A helical minibinder against the deamidase CheD

The starting design is a 66-residue minibinder whose three helices sit against a loop-rich surface of its target, the probable chemoreceptor glutamine deamidase CheD from Verrucomicrobiota.

Target sequence: MPVPTQWVIAPPRKTVVVKVADAAASNDTGADLVTHSLGSCLGVTFYDPVAHVGGLLHVMLPDSSIDPARAHQNPCLFVDTGVVRLLQMFARVGGVAGRAVIKVAGGAQMLDEKGVFRIGERNVQALQRVLAAQSLRVSAWEVGGVISRTLRLNIATGEVTIQSPGQPPRRL

Starting binder: DLKEKLEEFAKEIFDALLFDEKYGDLADIAYAFLEMIKEAKDEESLRDLYRHFKEVIRKYYKIYKQ

This is the structural model for those sequences.
């Protein structure tokens, strides 16, 4: 039976979904890392373009000091402990932090119209402090606003895309 | 003691809604509310924070509890 021409194209890409307060790292160039429903949470991507290694963290809260026991049980709940955890995972699969292109999405203020609590902003500020302490710099931000975001990292290319309800995907 | 009551209330909401995908943004705001309660210096500030937090809860219910 003849094989149709389109069967010689590359296999479909795999999707690894990262849930809230979780992280993934991968060196599988056939994979995407995806996280959904970024409201006030942050999605943080690391990508080593030399090693073709990516990481994605979906972090919820700025600082572990309020609940160290929960941070010990799940470091990805807090920015300060979650970034350290992502760096460890990234290194474990061959990523080099000093080469990483870092991109960030989220930090929206969906329910806080008057800006009283500013949890999204607090998350952004915490991330800036933690990355600066590691001598790491963010290449691109799409943060704030009153929108929900899906964040996708292509491990083969390092391309980061954002999609919000009712909008086409856009590159970060 | 108003401060202690509000801390207990905020902590209870935070603990109940943490990791619930449906309530994630409300849990995050409860966390911020708890931190701000701990830093508040007078009763007027506490009552102001509580009023704003109730407005957030009301908005959440309008958007998601239909």
């Amino acid at each position: 039976m003849p094989v149709p021409t389109q069967w010689v194209i590359a296999p479909p890409r795999k999707t690894v979904v990262v849930k809230v307060a979780d992280a993934a790292a991968s060196n599988d160039t056939g994979a995407d890392l995806v996280t959904h429903s970024l409201g006030s949470c942050l999605g943080v991507t690391f990508y080593d373009p030399v090693a073709h290694v990516g990481g994605l963290l979906h972090v919820m809260l700025p600082d572990s000091s309020i609940d160290p026991a929960r941070a010990h049980q799940n470091p990805c709940l807090f920015v300060d402990t979650g970034v350290v955890r992502l760096l460890q995972m990234f290194a474990r699969v061959g990523g080099v932090a000093g080469r990483a292109v870092i991109k960030v999405a989220g930090g929206a203020q969906m329910l806080d119209e008057k800006g009283v609590f500013r949890i999204g902003e607090r998350n952004v500020q915490a991330l800036q402090r933690v990355l600066a302490a590691q001598s790491l710099r963010v290449s691109a931000w799409e943060v704030g606003g009153v929108i929900s975001r899906t964040l996708r990292l292509n491990i083969a290319t390092g391309e980061v895309t954002i999609q919000s309800p009712g909008q086409p995907p856009r590159r970060l | 003691d108003l401060k202690e009551k509000l801390e207990e209330f905020a902590k209870e909401i935070f603990d109940a809604l943490l990791f619930d995908e449906k309530y994630g943004d409300l849990a995050d705001i409860a966390y911020a509310f708890l931190e701000m309660i701990k830093e508040a210096k007078d009763e007027e500030s506490l009552r102001d924070l509580y009023r704003h937090f109730k407005e957030v809860i009301r908005k959440y219910y309008k958007i998601y509890k239909q």

The binder's first helix lies along target Met60, Leu61 and Arg70. Its second crosses the middle of the site, meeting target Ser40, Ile66, Phe117 and Ile119, and its third covers the target loop from Leu111 to Phe117. Every structure and binding effect described here is computed, not measured. Each variant is made from the best binder so far, called the parent sequence, and replaces it only if predicted to bind better.

D20N removes the charge from binder Asp20, a loop residue with no lasting target contact. With this mutation, predicted affinity is about unchanged. Asn20 also stays clear of the target, which probably explains the tolerance.

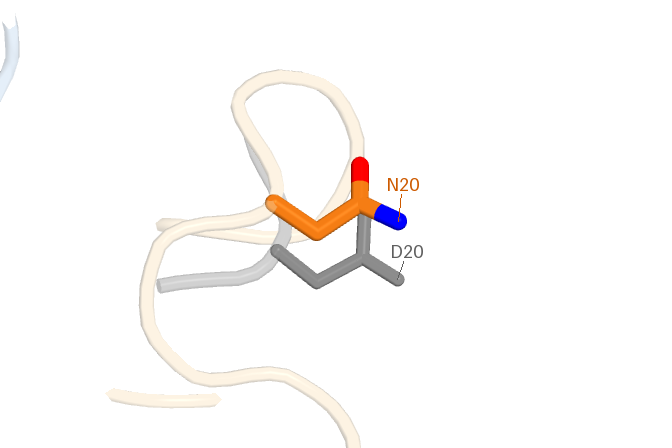
D20N is shown with the old side chain gray and the new one orange; target residues, blue in close-ups, are too distant to appear here. In every panel, a dashed line is a polar contact in that particular model; the text counts only contacts that most of the models share.

F14V and F33H replace binder phenylalanines that rest on target Leu61 and Phe117, respectively. This variant is predicted to bind less tightly than the parent sequence. His33 still meets Phe117, but Val14 hardly reaches Leu61. Reduced hydrophobic packing is a plausible cause, though either mutation could be responsible.

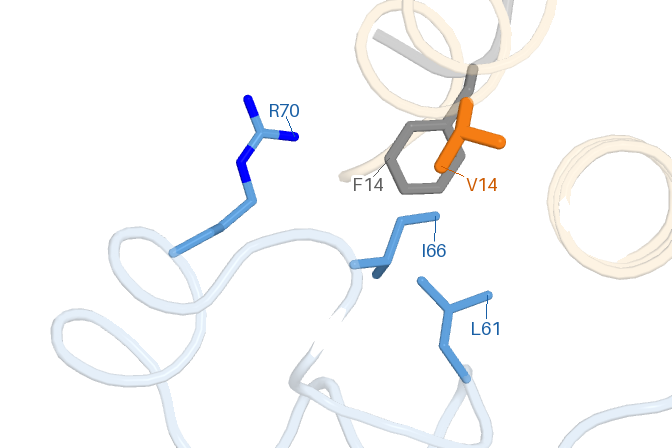
F14V is shown with target Leu61, Ile66 and Arg70.

Y31L changes binder Tyr31 in the second helix, which lies against target Leu61, Pro62, Ile66 and Ile119 and hydrogen-bonds to the backbone of Asp63. The variant is a far weaker binder in the prediction. No reliable bound structure emerges, but leucine lacks both ring and hydroxyl and presumably cannot fill the same role.

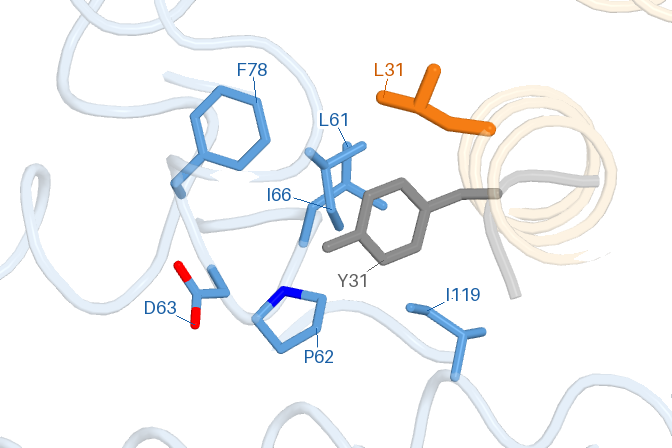
Y31L is shown with target Leu61, Pro62, Asp63, Ile66, Phe78 and Ile119.

A27R and L49Y alter the binder's fringe, where Ala27 grazes target Met60 and Leu49 grazes target Val116 and Phe117. Once they are made, the binder is expected to grip about as tightly as before. Arg27 settles against Met60 while binder Leu18 loses it, so gains and losses may cancel. Tyr49 remains peripheral.

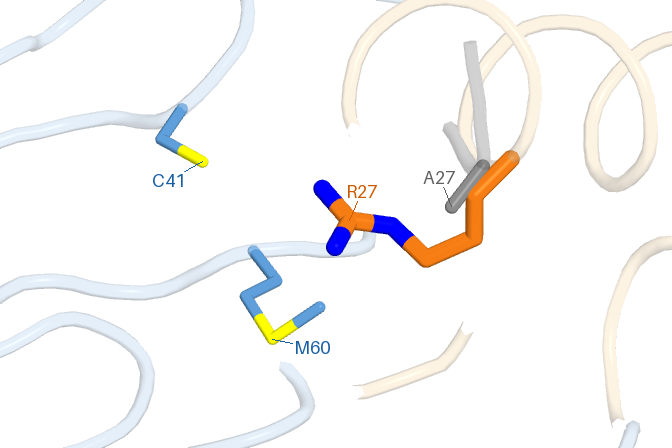
A27R is shown with target Cys41 and Met60.

F14M replaces the binder ring on target Leu61, and I29F enlarges a residue lying against target Leu111 and Phe117. The pair is predicted to render the binder far less potent at binding. The complex is too uncertain to read contacts from, so a lost ring at 14 and crowding at 29 remain only possibilities.

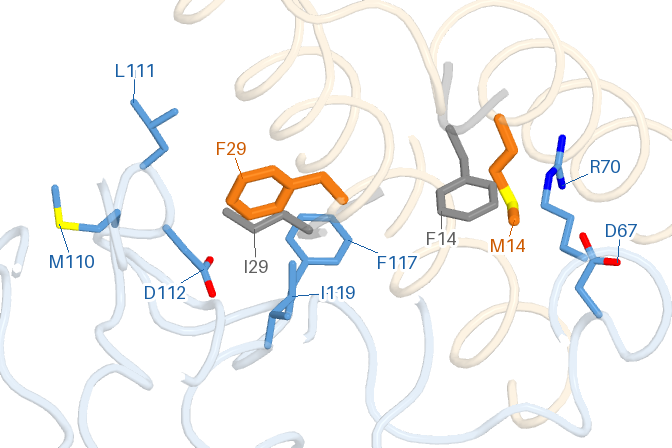
I29F and F14M are shown with target residues including Arg70, Leu111 and Phe117.

A27M lengthens the binder alanine near target Met60, while E55D shortens a third-helix glutamate that forms a salt bridge with target Lys114. With both in the sequence, computed affinity is lower. Met27 reaches Met60 as binder Leu18 and Asp28 lose it, and Asp55 makes no bridge, probably for lack of reach.

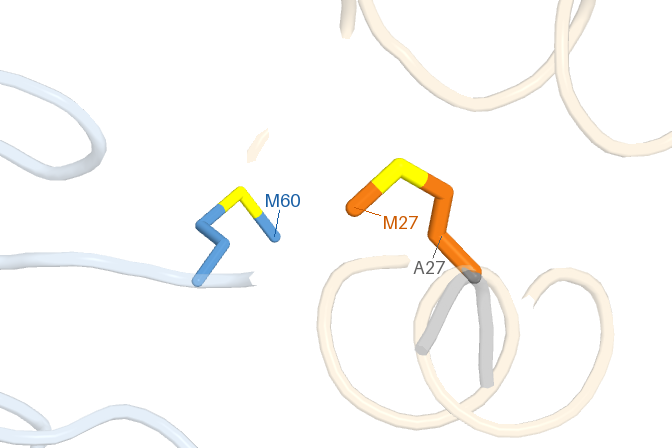
A27M is shown with target Met60.

E8R and R58E reverse charges in the binder's first and third helices, at positions without persistent target contacts. This variant is predicted to bind more tightly and becomes the parent sequence. Neither new side chain engages the target, so the contacts do not explain the gain.

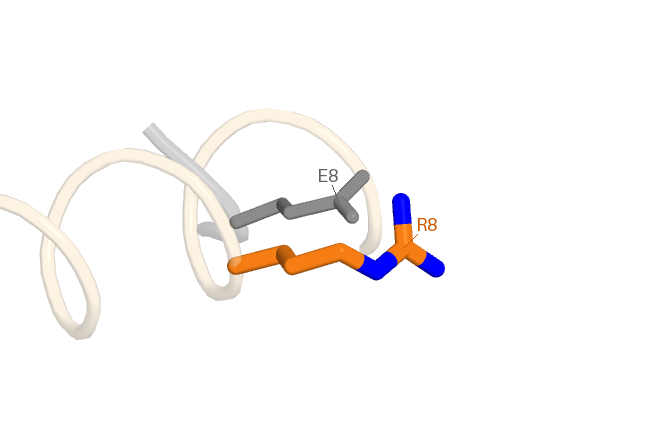
E8R is shown, with no target residue near enough to draw.

D28A trims binder Asp28, which hydrogen-bonds to target Ser40 and touches Met60 and Ile119. The variant is a stronger binder in the prediction, and the mutation is carried forward. Ala28 keeps only the Ile119 contact. Burying a carboxylate beside hydrophobic residues may have cost more than its hydrogen bond repaid, and alanine also suits a helix.

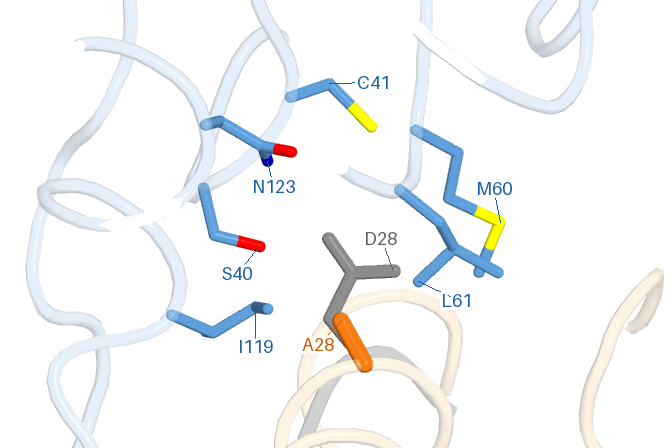
D28A is shown with target residues including Ser40, Met60 and Ile119.

Y31L now comes with F33Y, changing the binder tyrosine beside target Leu61 to Asp63 and the ring on target Phe117. Once both are made, the modelled grip is far looser. Tyr33 retains Phe117, whereas Leu31 keeps Leu61 and Ile66 but loses target Pro62, Ile119 and the Asp63 hydrogen bond. Given its earlier effect alone, Y31L is the likely cause.

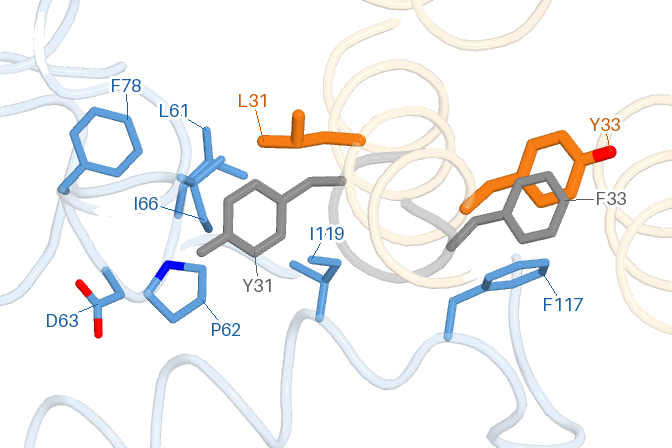
Y31L and F33Y are shown with target residues including Leu61, Asp63, Ile66 and Phe117.

D25W replaces a binder aspartate that hydrogen-bonds to the side chain and backbone of target Ser40, and V56G removes a side chain resting on target Phe117. Together they are predicted to weaken binding greatly. Trp25 meets target Leu111 without the Ser40 bonds, and Gly56 loses touch with the target. Either loss could matter, and glycine may also loosen the helix.

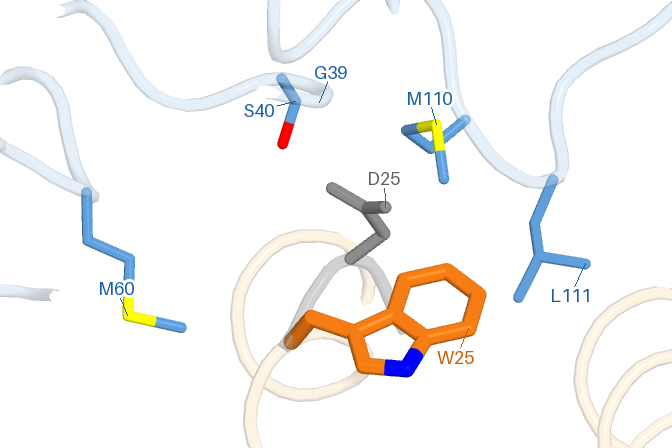
D25W is shown with target Gly39, Ser40, Met60, Met110 and Leu111.

E35D shortens binder Glu35, which in this parent sequence only brushes target Ile66. With it in place, expected affinity is essentially unchanged. Asp35 forms a salt bridge with target Arg122, but competition from water may leave that pairing worth little.

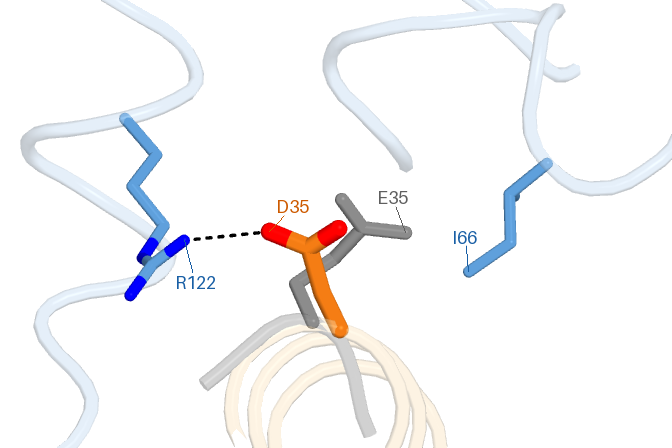
E35D is shown with target Ile66 and Arg122.

A32L enlarges binder Ala32, which is tucked against target Phe117 and Ile119. This variant is predicted to bind less tightly than the parent sequence. Leu32 additionally reaches target Pro62 and Arg122, but binder Tyr31 loses Pro62 and Ile119, suggesting that the extra bulk displaces a valuable neighbor.

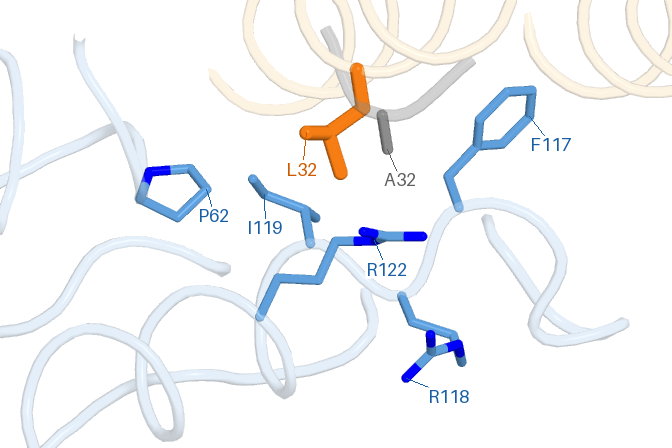
A32L is shown with target Pro62, Phe117, Arg118, Ile119 and Arg122.

D15E lengthens the binder aspartate paired with target Arg70, and Y31F removes the hydroxyl from the tyrosine bonded to target Asp63. The result is a weaker binder by computation. Glu15 preserves the salt bridge, while Phe31 touches target Leu61, Ile66 and Phe78 but loses Asp63, Pro62 and Ile119. The hydroxyl may help seat the ring, although this pair does not isolate it.

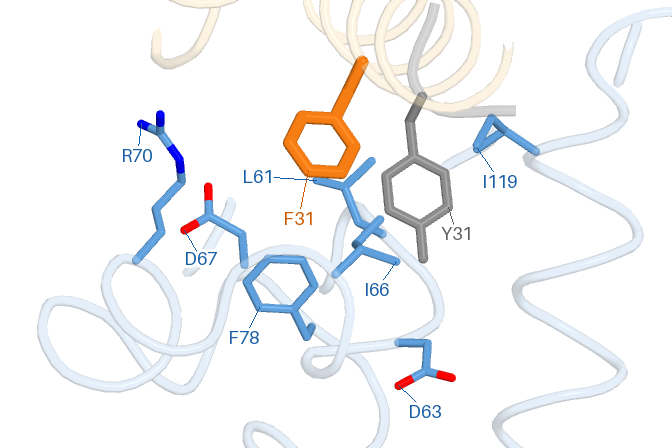
Y31F is shown with target residues including Leu61, Asp63, Ile66 and Phe78.

A32N puts an amide where binder Ala32 meets target Phe117 and Ile119. Once it is made, the binder is expected to hold far more loosely. Asn32 hydrogen-bonds to target Arg122 and the Phe117 backbone, but these bonds apparently cannot pay for fitting a larger, polar group into a snug hydrophobic spot.

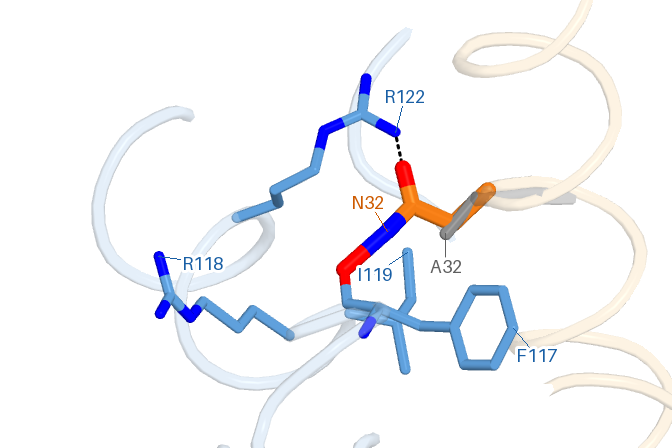
A32N is shown with target Phe117, Arg118, Ile119 and Arg122.

I29K introduces a charge at binder Ile29, which leans on target Phe117. It is predicted to make the binder less potent at binding. Lys29 keeps Phe117 and bonds to the backbone of target Met110, but binder Asp25 loses its bond to the Ser40 backbone and Ala32 loses target Ile119. Lysine seems to unsettle its neighbors.

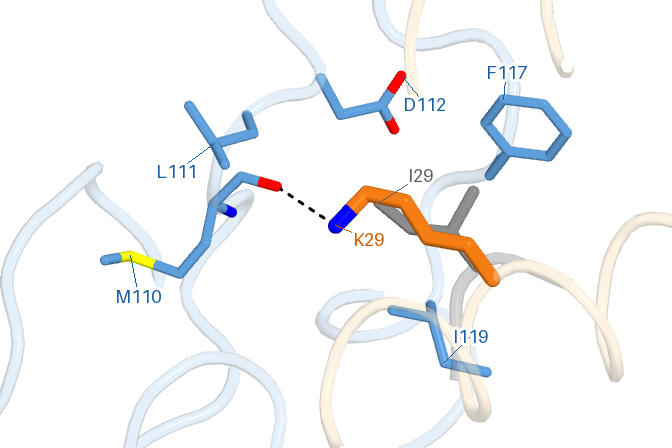
I29K is shown with target Met110, Leu111, Asp112, Phe117 and Ile119.

F14Q makes the binder residue on target Leu61 polar, and M36F replaces a methionine spanning target Val116, Phe117 and Arg122. With both present, predicted affinity is lower. Gln14 has no stable partner and Phe36 retains only Phe117, so poorer packing at either position could be responsible.

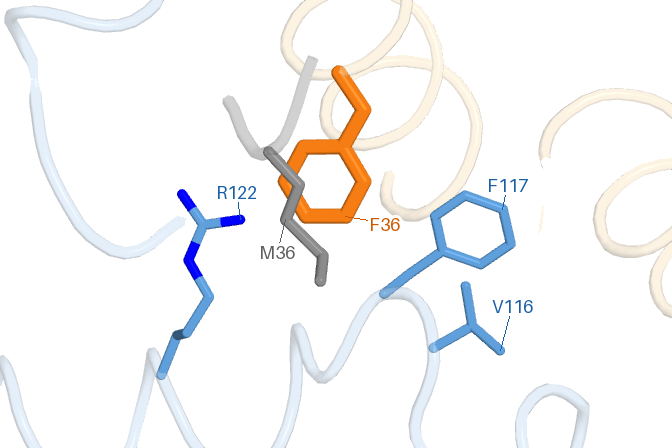
M36F is shown with target Val116, Phe117 and Arg122.

G24A changes a second-helix glycine that skims target Met60, and Y60A trims a third-helix tyrosine lying on target Leu111. This variant is predicted to bind more tightly, and both mutations join the parent sequence. Each alanine keeps its predecessor's contact, while binder Ile29 regains Leu111 and Glu21 reaches target Val20. A steadier helix or a closer fit may help, but the two mutations cannot be separated.

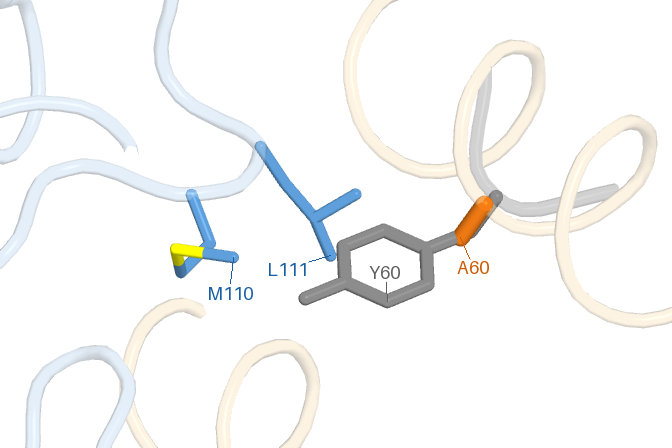
Y60A is shown with target Met110 and Leu111.

A27E adds a charge near target Met60, and Y31M replaces the tyrosine bonded to target Asp63 and surrounded by hydrophobic residues. Once they are made, the computed grip is far looser. Glu27 meets Met60, Met31 keeps only target Leu61, and binder Leu18 loses its target contacts. This fits a need for tyrosine at 31, though Glu27 may contribute.

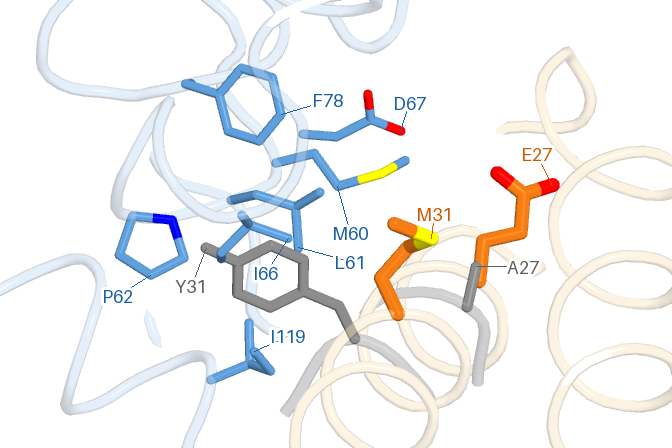
Y31M and A27E are shown with target residues including Met60, Leu61, Pro62 and Ile66.

L26I and L34I reshape binder leucines that respectively graze target Leu111 and rest on target Ile66. With both made, the binder is predicted to grip about as tightly as the parent sequence, which stays in place. Each isoleucine only brushes its partner, suggesting that these edge positions tolerate a similar side chain.

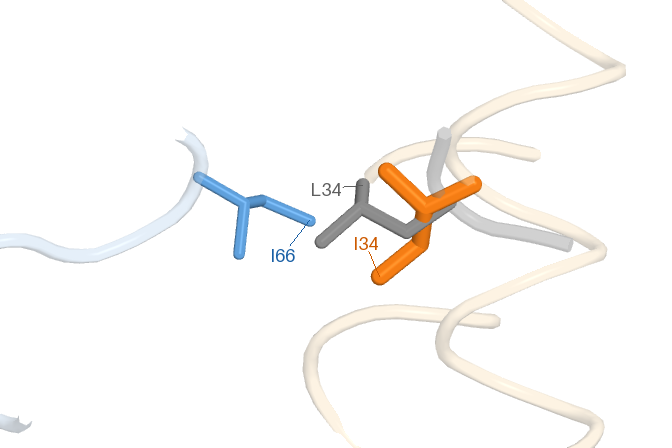
L34I is shown with target Ile66.

The best design overall carries E8R, G24A, D28A, R58E and Y60A. It is predicted to bind far better than the starting design, and its interface is modelled with confidence.

Final binder: DLKEKLERFAKEIFDALLFDEKYADLAAIAYAFLEMIKEAKDEESLRDLYRHFKEVIEKAYKIYKQ

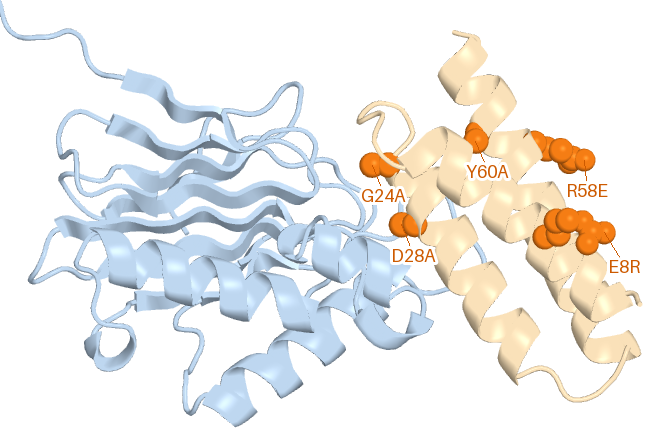
The final complex is shown with the target pale blue, the binder pale orange and side chains that differ from the start as orange spheres.

The predictions favor an interface built around the binder's second helix. Position 31 wants tyrosine, with its ring among target Leu61, Pro62, Ile66 and Ile119 and a hydrogen bond to the Asp63 backbone. Alanine suits binder positions 28 and 32, close against target Ile119, and isoleucine suits position 29, beside target Leu111 and Phe117. Less directly, paired mutations support keeping binder Phe14 on target Leu61, Asp25 on Ser40, Glu55 on Lys114, and Met36 and Val56 on Phe117, along with alanines at 24 and 60 and the charge reversals at 8 and 58.

The predictions disfavor replacing binder Tyr31, adding bulk or polarity at 32, and placing aspartate at 28 or lysine at 29. On this surface they tend to reward a close hydrophobic fit over an extra hydrogen bond or salt bridge.